# Shaping a nanobody against an antirepressor protein

The target is a protein annotated as containing an antirepressor C-terminal domain, and the sequence used here may be just one domain of it.

Target sequence: MIPEYITLAEAAKTLNLGPRKMIRTLKSRGILDNQRLPSWRYTKRGLFKVETKSFHHPVRGLQHSAKTLVSPAGLEFLRKEFAEQIDIQEAS

The binder is a nanobody, numbered sequentially along its chain rather than by an antibody scheme.

Starting nanobody: QVQLQESGGGLVQPGGSLRLSCIASGRTSIIKEMGWFRQVPGKERTFVSGIDWRLGDAYYVNSVKGRFTISRDRAKNTVYLQMNSLKPEDTAVYYCAALDSYIGIEYWGQGTQVTVSS

Predicted starting complex, target first:
Amino acid sequence: MIPEYITLAEAAKTLNLGPRKMIRTLKSRGILDNQRLPSWRYTKRGLFKVETKSFHHPVRGLQHSAKTLVSPAGLEFLRKEFAEQIDIQEAS
Amino acid sequence: QVQLQESGGGLVQPGGSLRLSCIASGRTSIIKEMGWFRQVPGKERTFVSGIDWRLGDAYYVNSVKGRFTISRDRAKNTVYLQMNSLKPEDTAVYYCAALDSYIGIEYWGQGTQVTVSS
């Protein structure tokens, strides 16, 4: 069975969190860097995955892009990380 | 492009110590983290320890905590792994690795053998 990976924005929506605020908080806690990429501390636990793509730019040549994806275990990690905020929203 | 060169492996008795070194060269300004992985024949390479290049925060798998210490010297583009209280189960090829800050590409050294036997 292949784990279902979702984007950071999709993870935020699933947890009923603002995606920009969630990403800002993850950066401030050192879970993501300024490029929104996770460290080995989290990827080698299977919580996040970095998806890379390559493309050719007519002027700049070969270019790359990357984005962070969230595994089911990563989603549960995020749920625990933000549990206080989630509980408050559900009570209102 | 980043090139990595390990050194310091060898044969040691149980309870002994070794210090591994890894020098990075090439486009080293893109390094976000460096670390060590190890591989036993017939098994996949596994993470051992890592260190954030700028802040120096170190991470370890549980089986090596308290025995292994990772450190770095940013001026020399070098990462070290001090391995104390070595056990036969630490026997493996140890690989230096670097994680780039651009798109998360992993760069690998050629490996150095560590053998712990009586």
């Amino acid at each position: 069975m292949i784990p279902e990976y979702i984007t950071l924005a999709e993870a935020a929506k699933t947890l009923n969190l603002g995606p920009r605020k969630m990403i800002r908080t993850l950066k401030s806690r050192g879970i993501l860097d300024n490029q929104r990429l996770p460290s080995w501390r989290y990827t080698k636990r299977g919580l996040f995955k970095v998806e890379t793509k390559s493309f050719h730019h007519p002027v700049r040549g070969l270019q790359h892009s990357a984005k962070t994806l969230v595994s089911p275990a990563g989603l549960e990690f995020l749920r625990k990380e933000f549990a206080e905020q989630i509980d408050i929203q559900e009570a209102s | 492009q980043v090139q990595l060169q390990e050194s310091g492996g060898g044969l040691v008795q149980p309870g002994g110590s070794l210090r591994l070194s890894c020098i990075a060269s090439g486009r080293t300004s893109i390094i976000k983290e460096m670390g060590w992985f190890r591989q036993v024949p017939g098994k996949e390479r596994t993470f051992v320890s890592g260190i954030d290049w700028r802040l120096g925060d170190a991470y370890y798998v549980n089986s090596v905590k308290g025995r292994f210490t990772i450190s770095r010297d940013r001026a020399k583009n070098t990462v070290y792994l001090q391995m104390n209280s070595l056990k036969p189960e630490d026997t493996a090829v140890y690989y230096c690795a670097a994680l780039d800050s651009y798109i998360g590409i992993e760069y690998w050294g050629q490996g150095t053998q560590v053998t712990v036997s009586s």

The site on the target spans helical residues W40, R41 and K44, strand residues V50, T52, H64 and A66, and loop residues D33, Q35, L37, P38, S39 and R45. At the start, nanobody residues E33, F37, F47, A97, L99 and E106 gather around the target's W40, while the nanobody's K32 forms a salt bridge with the target's D33.

All structures and binding outcomes here are computer predictions, not measurements. Each design changes the best design so far and is compared with it.

## Design 1: Y102→S

The nanobody's Y102, in the CDR3 loop, hydrogen-bonds to the backbone of the target's H64. Replacing it with serine is predicted to be harmful, and the model no longer places the nanobody confidently. Serine keeps a hydroxyl but holds it much closer to the main chain, probably too far away to make the same bond.

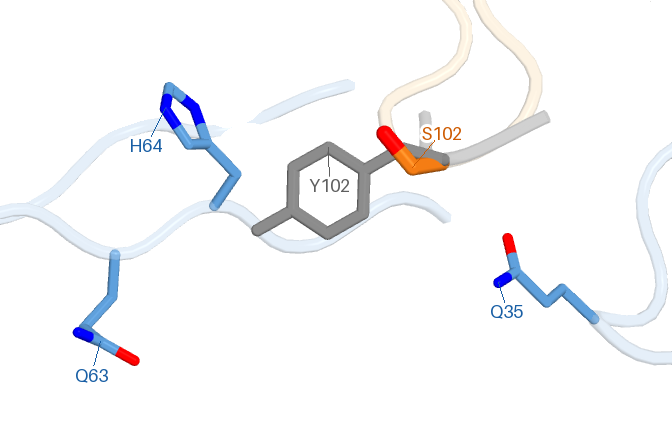
Y102→S near target Q35, Q63 and H64, with the old side chain in gray, the new one in orange and target residues in blue. Throughout, dashed lines are the polar contacts of just the one model drawn; the description keeps to bonds found in a majority of the models.

## Design 2: A97→Y

Alanine 97, at the base of CDR3, rests against the target's W40. A tyrosine here is predicted to be very harmful, leaving no reliable binding arrangement. Aromatic rings often pair well with tryptophan, but a space that fits a methyl group may have no room for one.

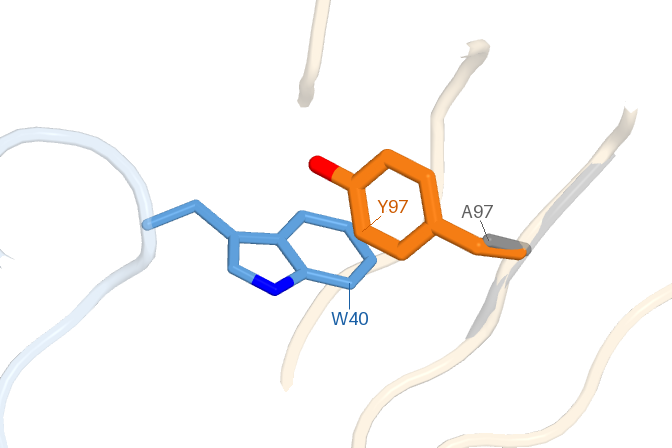
A97→Y beside target W40, overlaid on the earlier design's pose.

## Design 3: A97→D and I103→L

This design swaps the same W40-facing alanine for aspartate. It also puts leucine in place of CDR3's I103, which lies along the target's H64, S65 and A66.

Together, the changes are predicted to do severe harm, and the complex becomes uncertain. Burying a negative charge against tryptophan could be costly, though leucine's different branching may also contribute.

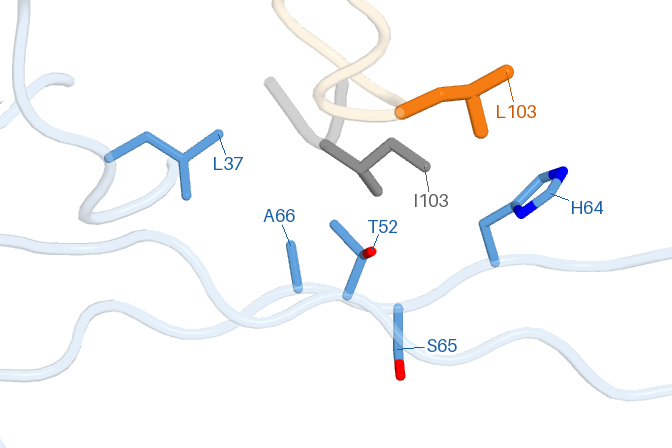
I103→L with target L37, T52, H64, S65 and A66, overlaid on the earlier design's pose.

## Design 4: A97→F

Phenylalanine now replaces the alanine next to the target's W40. The prediction is very harmful, with no dependable placement of the nanobody. Since this ring fares like tyrosine, the hydroxyl is unlikely to be the problem. Every replacement tried at 97 is larger than alanine, which suggests a tight space.

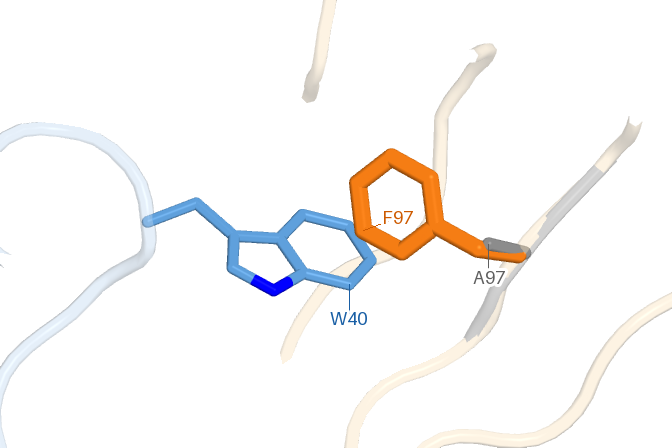
A97→F beside target W40, overlaid on the earlier design's pose.

## Design 5: Y59→S

In CDR2, Y59 lies against the target's R41. Shortening it to serine is predicted to be harmful, and the binding geometry is unresolved. A tyrosine ring offers a broad face for arginine's long chain and flat, charged tip, which serine probably cannot replace.

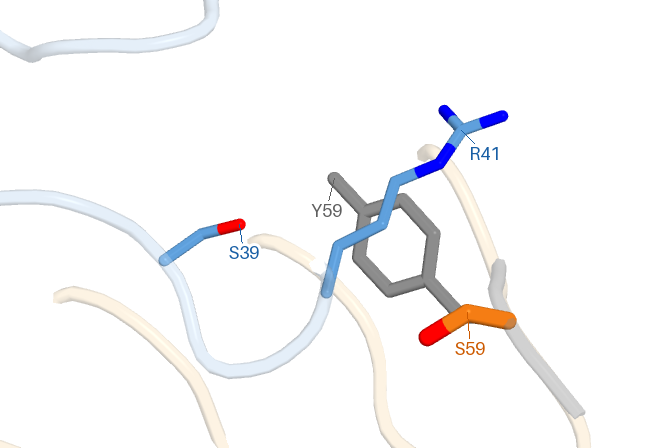
Y59→S with target S39 and R41, overlaid on the earlier design's pose.

## Design 6: G35→A and G104→A

Two nanobody glycines each gain a methyl group: G35 in CDR1, which grazes the target's W40, and G104 in CDR3, which grazes its L37.

The pair is predicted to be harmful, and no convincing complex emerges. Glycine allows close approaches and backbone turns that alanine resists, so either change could be responsible. The starting nanobody remains the best design so far.

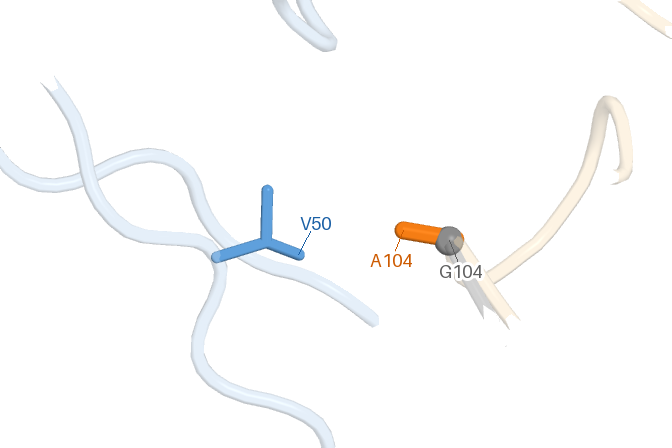
G104→A near target V50.

## Design 7: A98→Y and I105→L

Both changes fall in CDR3, where A98 only brushes the target's W40 and I105 has no consistent contact with the target. This combination is predicted to be very helpful, and it becomes the best design so far.

Y98 still only brushes W40, but L105 now rests on the target's T52, and the backbone of the nanobody's I103 gains a hydrogen bond to that same threonine. In exchange, I103 leaves the target's S65, and the nanobody's K32 loses its packing against D33 and its bond to the backbone of P38.

CDR3 seems to settle better against the target's strands. Leucine may fit there better, or tyrosine may support the loop's shape, but this design cannot separate the two.

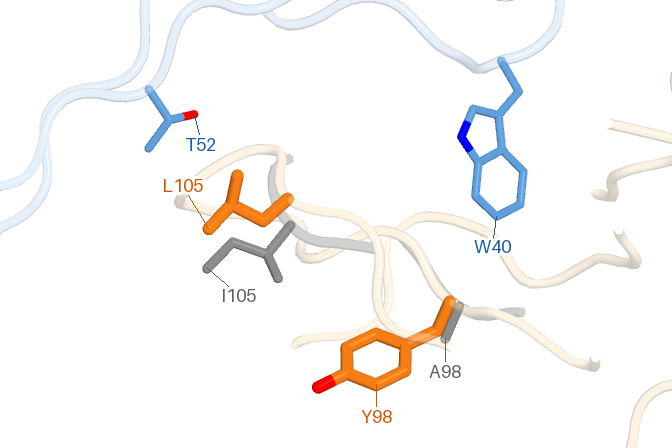
A98→Y and I105→L with target W40 and T52.

## Design 8: S101→Y and E106→D

CDR3's S101 sits lightly against the target's D33, Q35 and L37. E106 does much more: it lies against the target's W40, hydrogen-bonds to it and forms a salt bridge with K44.

Tyrosine and aspartate in their places are predicted to be very harmful, with no trustworthy arrangement for the complex. Aspartate keeps the charge but is one carbon shorter, so it may not reach both partners. The tyrosine could also crowd the target's loop.

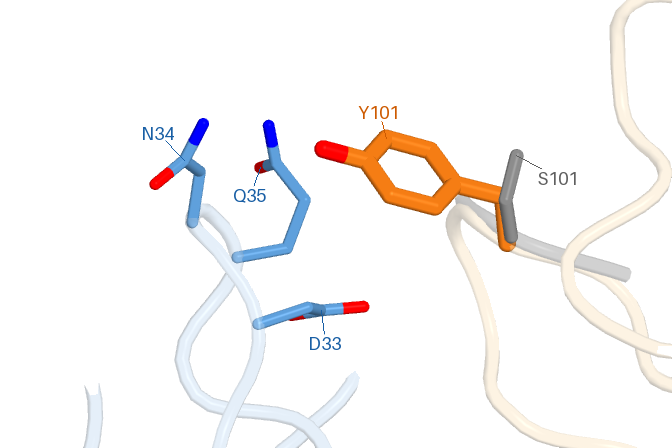
S101→Y near target D33, N34 and Q35.

## Design 9: Y102→R

In the best design so far, the nanobody's Y102 only skims the target's Q35, L37 and A66. Arginine is predicted to be harmless here, making essentially no difference, and is not kept.

R102 makes similarly faint contact with L37 and A66. With tyrosine's early bond to H64 already gone, there may be little to lose, and arginine, unlike serine, preserves a long reach.

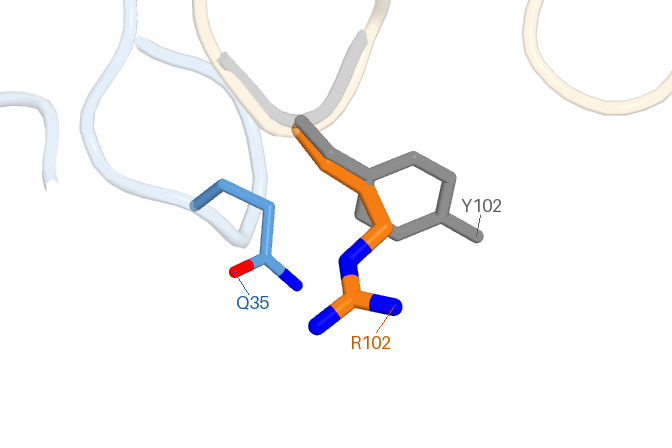
Y102→R near target Q35.

## Design 10: G35→T and I103→M

Threonine replaces the nanobody's G35, at the edge of the target's W40. Methionine replaces I103, which leans on the target's H64 and bonds to T52 through its backbone.

The predicted effect is very harmful, and the model cannot settle on a placement. A branched side chain at 35 may crowd the tryptophan, consistent with the earlier design carrying alanine there, but methionine could share the blame.

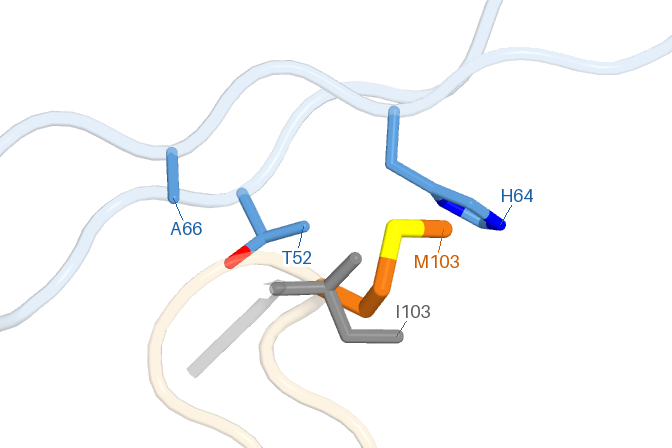
I103→M with target T52, H64 and A66, overlaid on the earlier design's pose.

## Design 11: I103→S

This time the nanobody's I103 changes alone, trading its greasy side chain beside the target's H64 and T52 for a small, polar one. Serine is predicted to be helpful and joins the best design so far.

S103 keeps both the backbone bond to T52 and the contact with H64, so the contacts do not explain the gain. They do show that neither interaction needs isoleucine. A smaller residue may simply let the loop sit more comfortably.

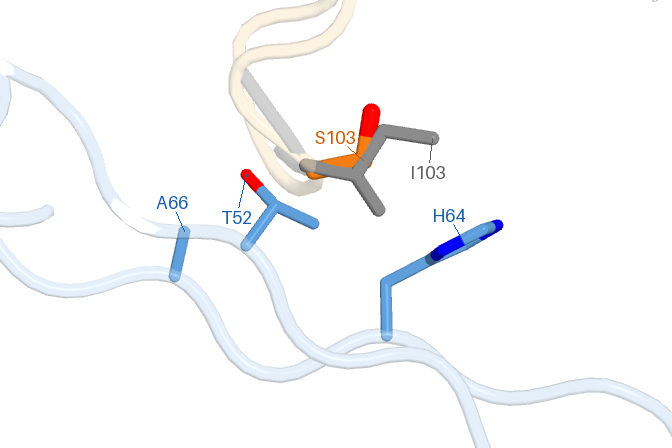
I103→S with target T52, H64 and A66.

## Design 12: Y102→R

With serine next door, the nanobody's Y102 now rests against the target's Q35. Arginine in this setting is predicted to be harmless, neither a gain nor a loss, so tyrosine stays.

R102 gives up the Q35 contact and only grazes L37 and A66, while the nanobody's K32 loses its bond to the backbone of L37. These contacts appear to be dispensable.

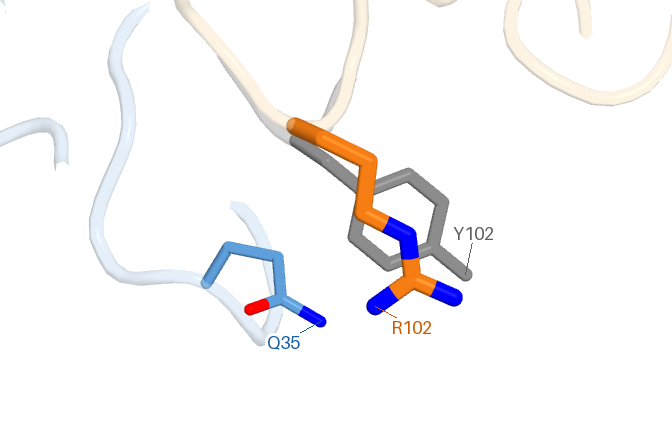
Y102→R near target Q35, in the nanobody carrying S103.

## Design 13: G50→A

G50, in CDR2, makes only glancing contact with the target's W40. Adding a methyl group is predicted to be harmful.

Yet A50 now presses against W40, as do the nanobody's Y59 and A97, and Y59 gains a bond to the backbone of the target's R41. Meanwhile, framework residue F47 loses W40, and K32 loses its packing and hydrogen bond with the target's L37. The methyl may nudge the tryptophan away from a better seat, a reminder that new contacts can displace more useful ones.

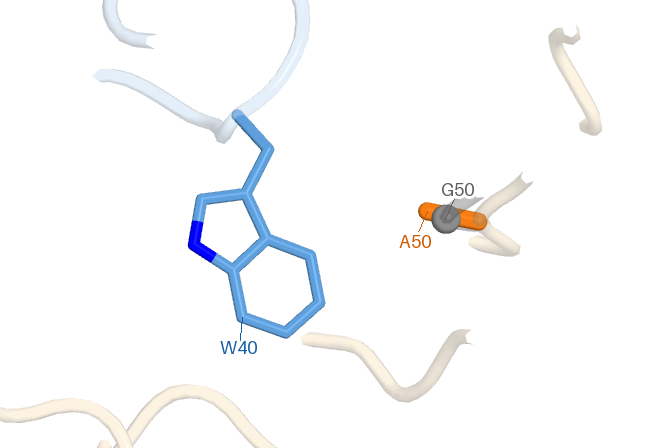
G50→A beside target W40.

## Design 14: D100→E and Y102→R

CDR3's D100, which has no lasting contact with the target, is lengthened to glutamate. Alongside it, arginine replaces Y102, the residue against the target's Q35. The pair is predicted to be helpful, and both changes carry forward.

R102 now holds the Q35 contact, and L105 extends to the target's H64, although K32 loses its hold on L37. Arginine alone makes no difference in this same background, which points to E100 or to the two working together. E100 still has no regular target contact, so its effect may be indirect, perhaps through the shape of CDR3.

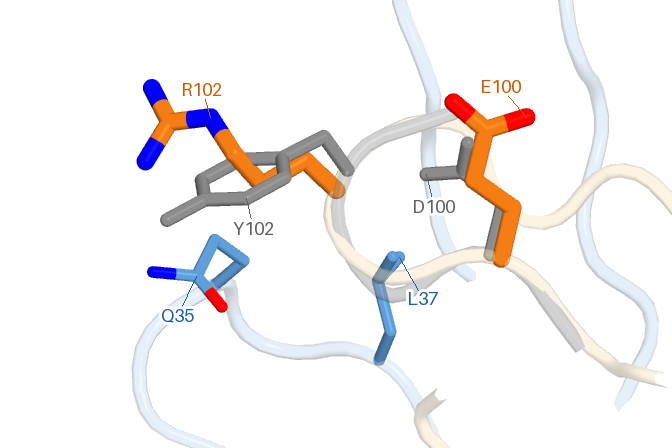
Y102→R and D100→E with target Q35 and L37.

## Design 15: S103→H and E106→I

Histidine replaces the nanobody's S103, next to the target's T52 and H64. Isoleucine replaces E106, the partner of the target's W40 and K44.

These changes are predicted to be very harmful, and the nanobody's position becomes unclear. Isoleucine's side chain can form neither the hydrogen bond nor the salt bridge, a likely cost. Histidine also returns bulk to a position where serine outperforms isoleucine.

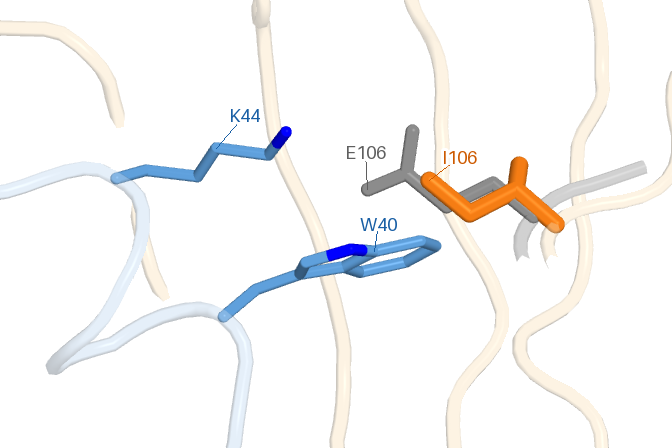
E106→I with target W40 and K44, overlaid on the earlier design's pose.

## Design 16: G50→R and G104→D

Two nanobody glycines become charged residues. G50 borders the target's W40, while G104 lightly meets its L37, V50 and T52.

Severe harm is predicted, with no well-defined complex. If even alanine is unwelcome at 50, arginine probably fits worse. Aspartate at 104 would also bring charge to a largely nonpolar patch, so both changes are suspect.

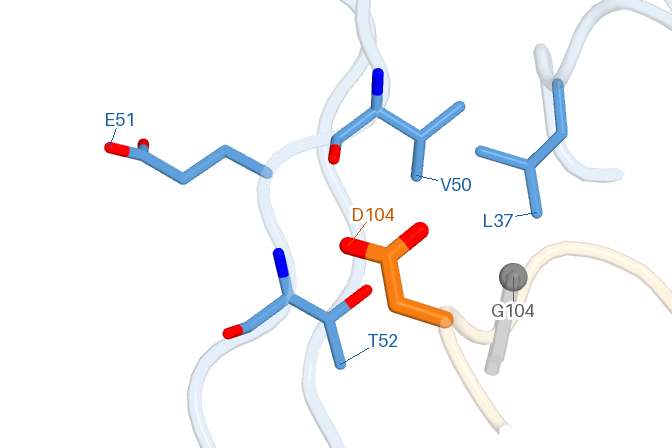
G104→D with target L37, V50, E51 and T52, overlaid on the earlier design's pose.

## Design 17: Y98→S and E106→T

Serine replaces the nanobody's Y98, which just grazes the target's W40. Threonine replaces E106, which engages both W40 and K44. The result is predicted to be harmful.

S98 and T106 only brush W40, and the hydrogen bond and salt bridge from position 106 disappear. The nanobody's A97 gains contact with W40, but A58 loses its backbone bond to the target's R41, and Y59 loses R45. Removing the glutamate is a plausible cause, though losing tyrosine may also unsettle the loop.

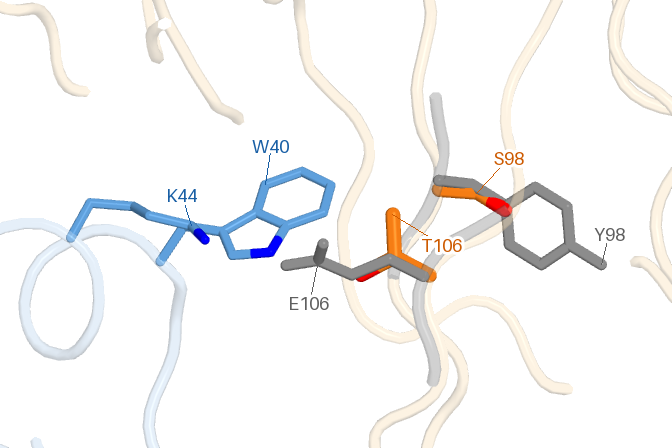
E106→T and Y98→S with target W40 and K44.

## The final design

Design 14 is the best overall, carrying A98→Y, D100→E, Y102→R, I103→S and I105→L, all in CDR3. It is predicted to bind far better than the starting nanobody, and its interface is modelled with confidence.

Final nanobody: QVQLQESGGGLVQPGGSLRLSCIASGRTSIIKEMGWFRQVPGKERTFVSGIDWRLGDAYYVNSVKGRFTISRDRAKNTVYLQMNSLKPEDTAVYYCAYLESRSGLEYWGQGTQVTVSS

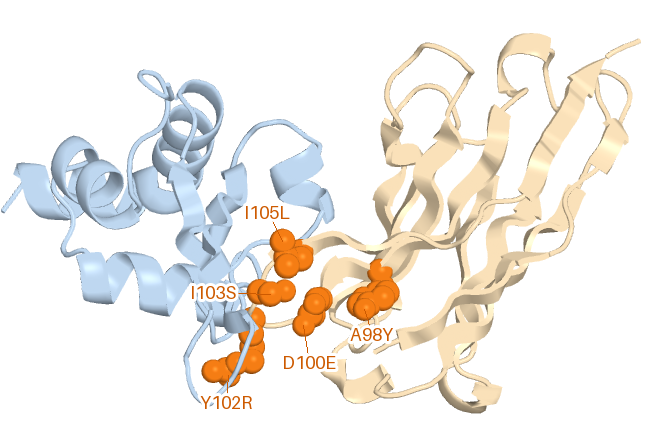
The final complex, with the target in pale blue, the nanobody in pale orange and side chains that differ from the start as orange spheres.

## What this target wants from a binder

The predictions favor a snug, mostly hydrophobic cradle for the target's W40, built from the nanobody's F37, F47 and L99, with E33 bonding to the tryptophan's backbone. They also favor glutamate at nanobody position 106, which reaches both W40 and K44, although every replacement there comes with a second change.

Around that center, the nanobody's aromatic Y59 covers the target's R41 and R45, the backbone of A58 bonds to R41, and positively charged K32 pairs with the target's D33. Along the target's T52 and H64, the preferred CDR3 has a small serine at 103, bonding through its backbone, and a leucine at 105. Position 102 accepts tyrosine or arginine, with arginine gaining only alongside E100. Y98 belongs to the favored loop, but its own contribution is unresolved.

Above all, the predictions argue against crowding W40: keep the nanobody's A97 and G50 small. Glycines 35 and 104 also look safer left alone, though that evidence comes only from paired changes. Avoid trimming Y59 or Y102 to serine, or giving up the reach and charge of E106.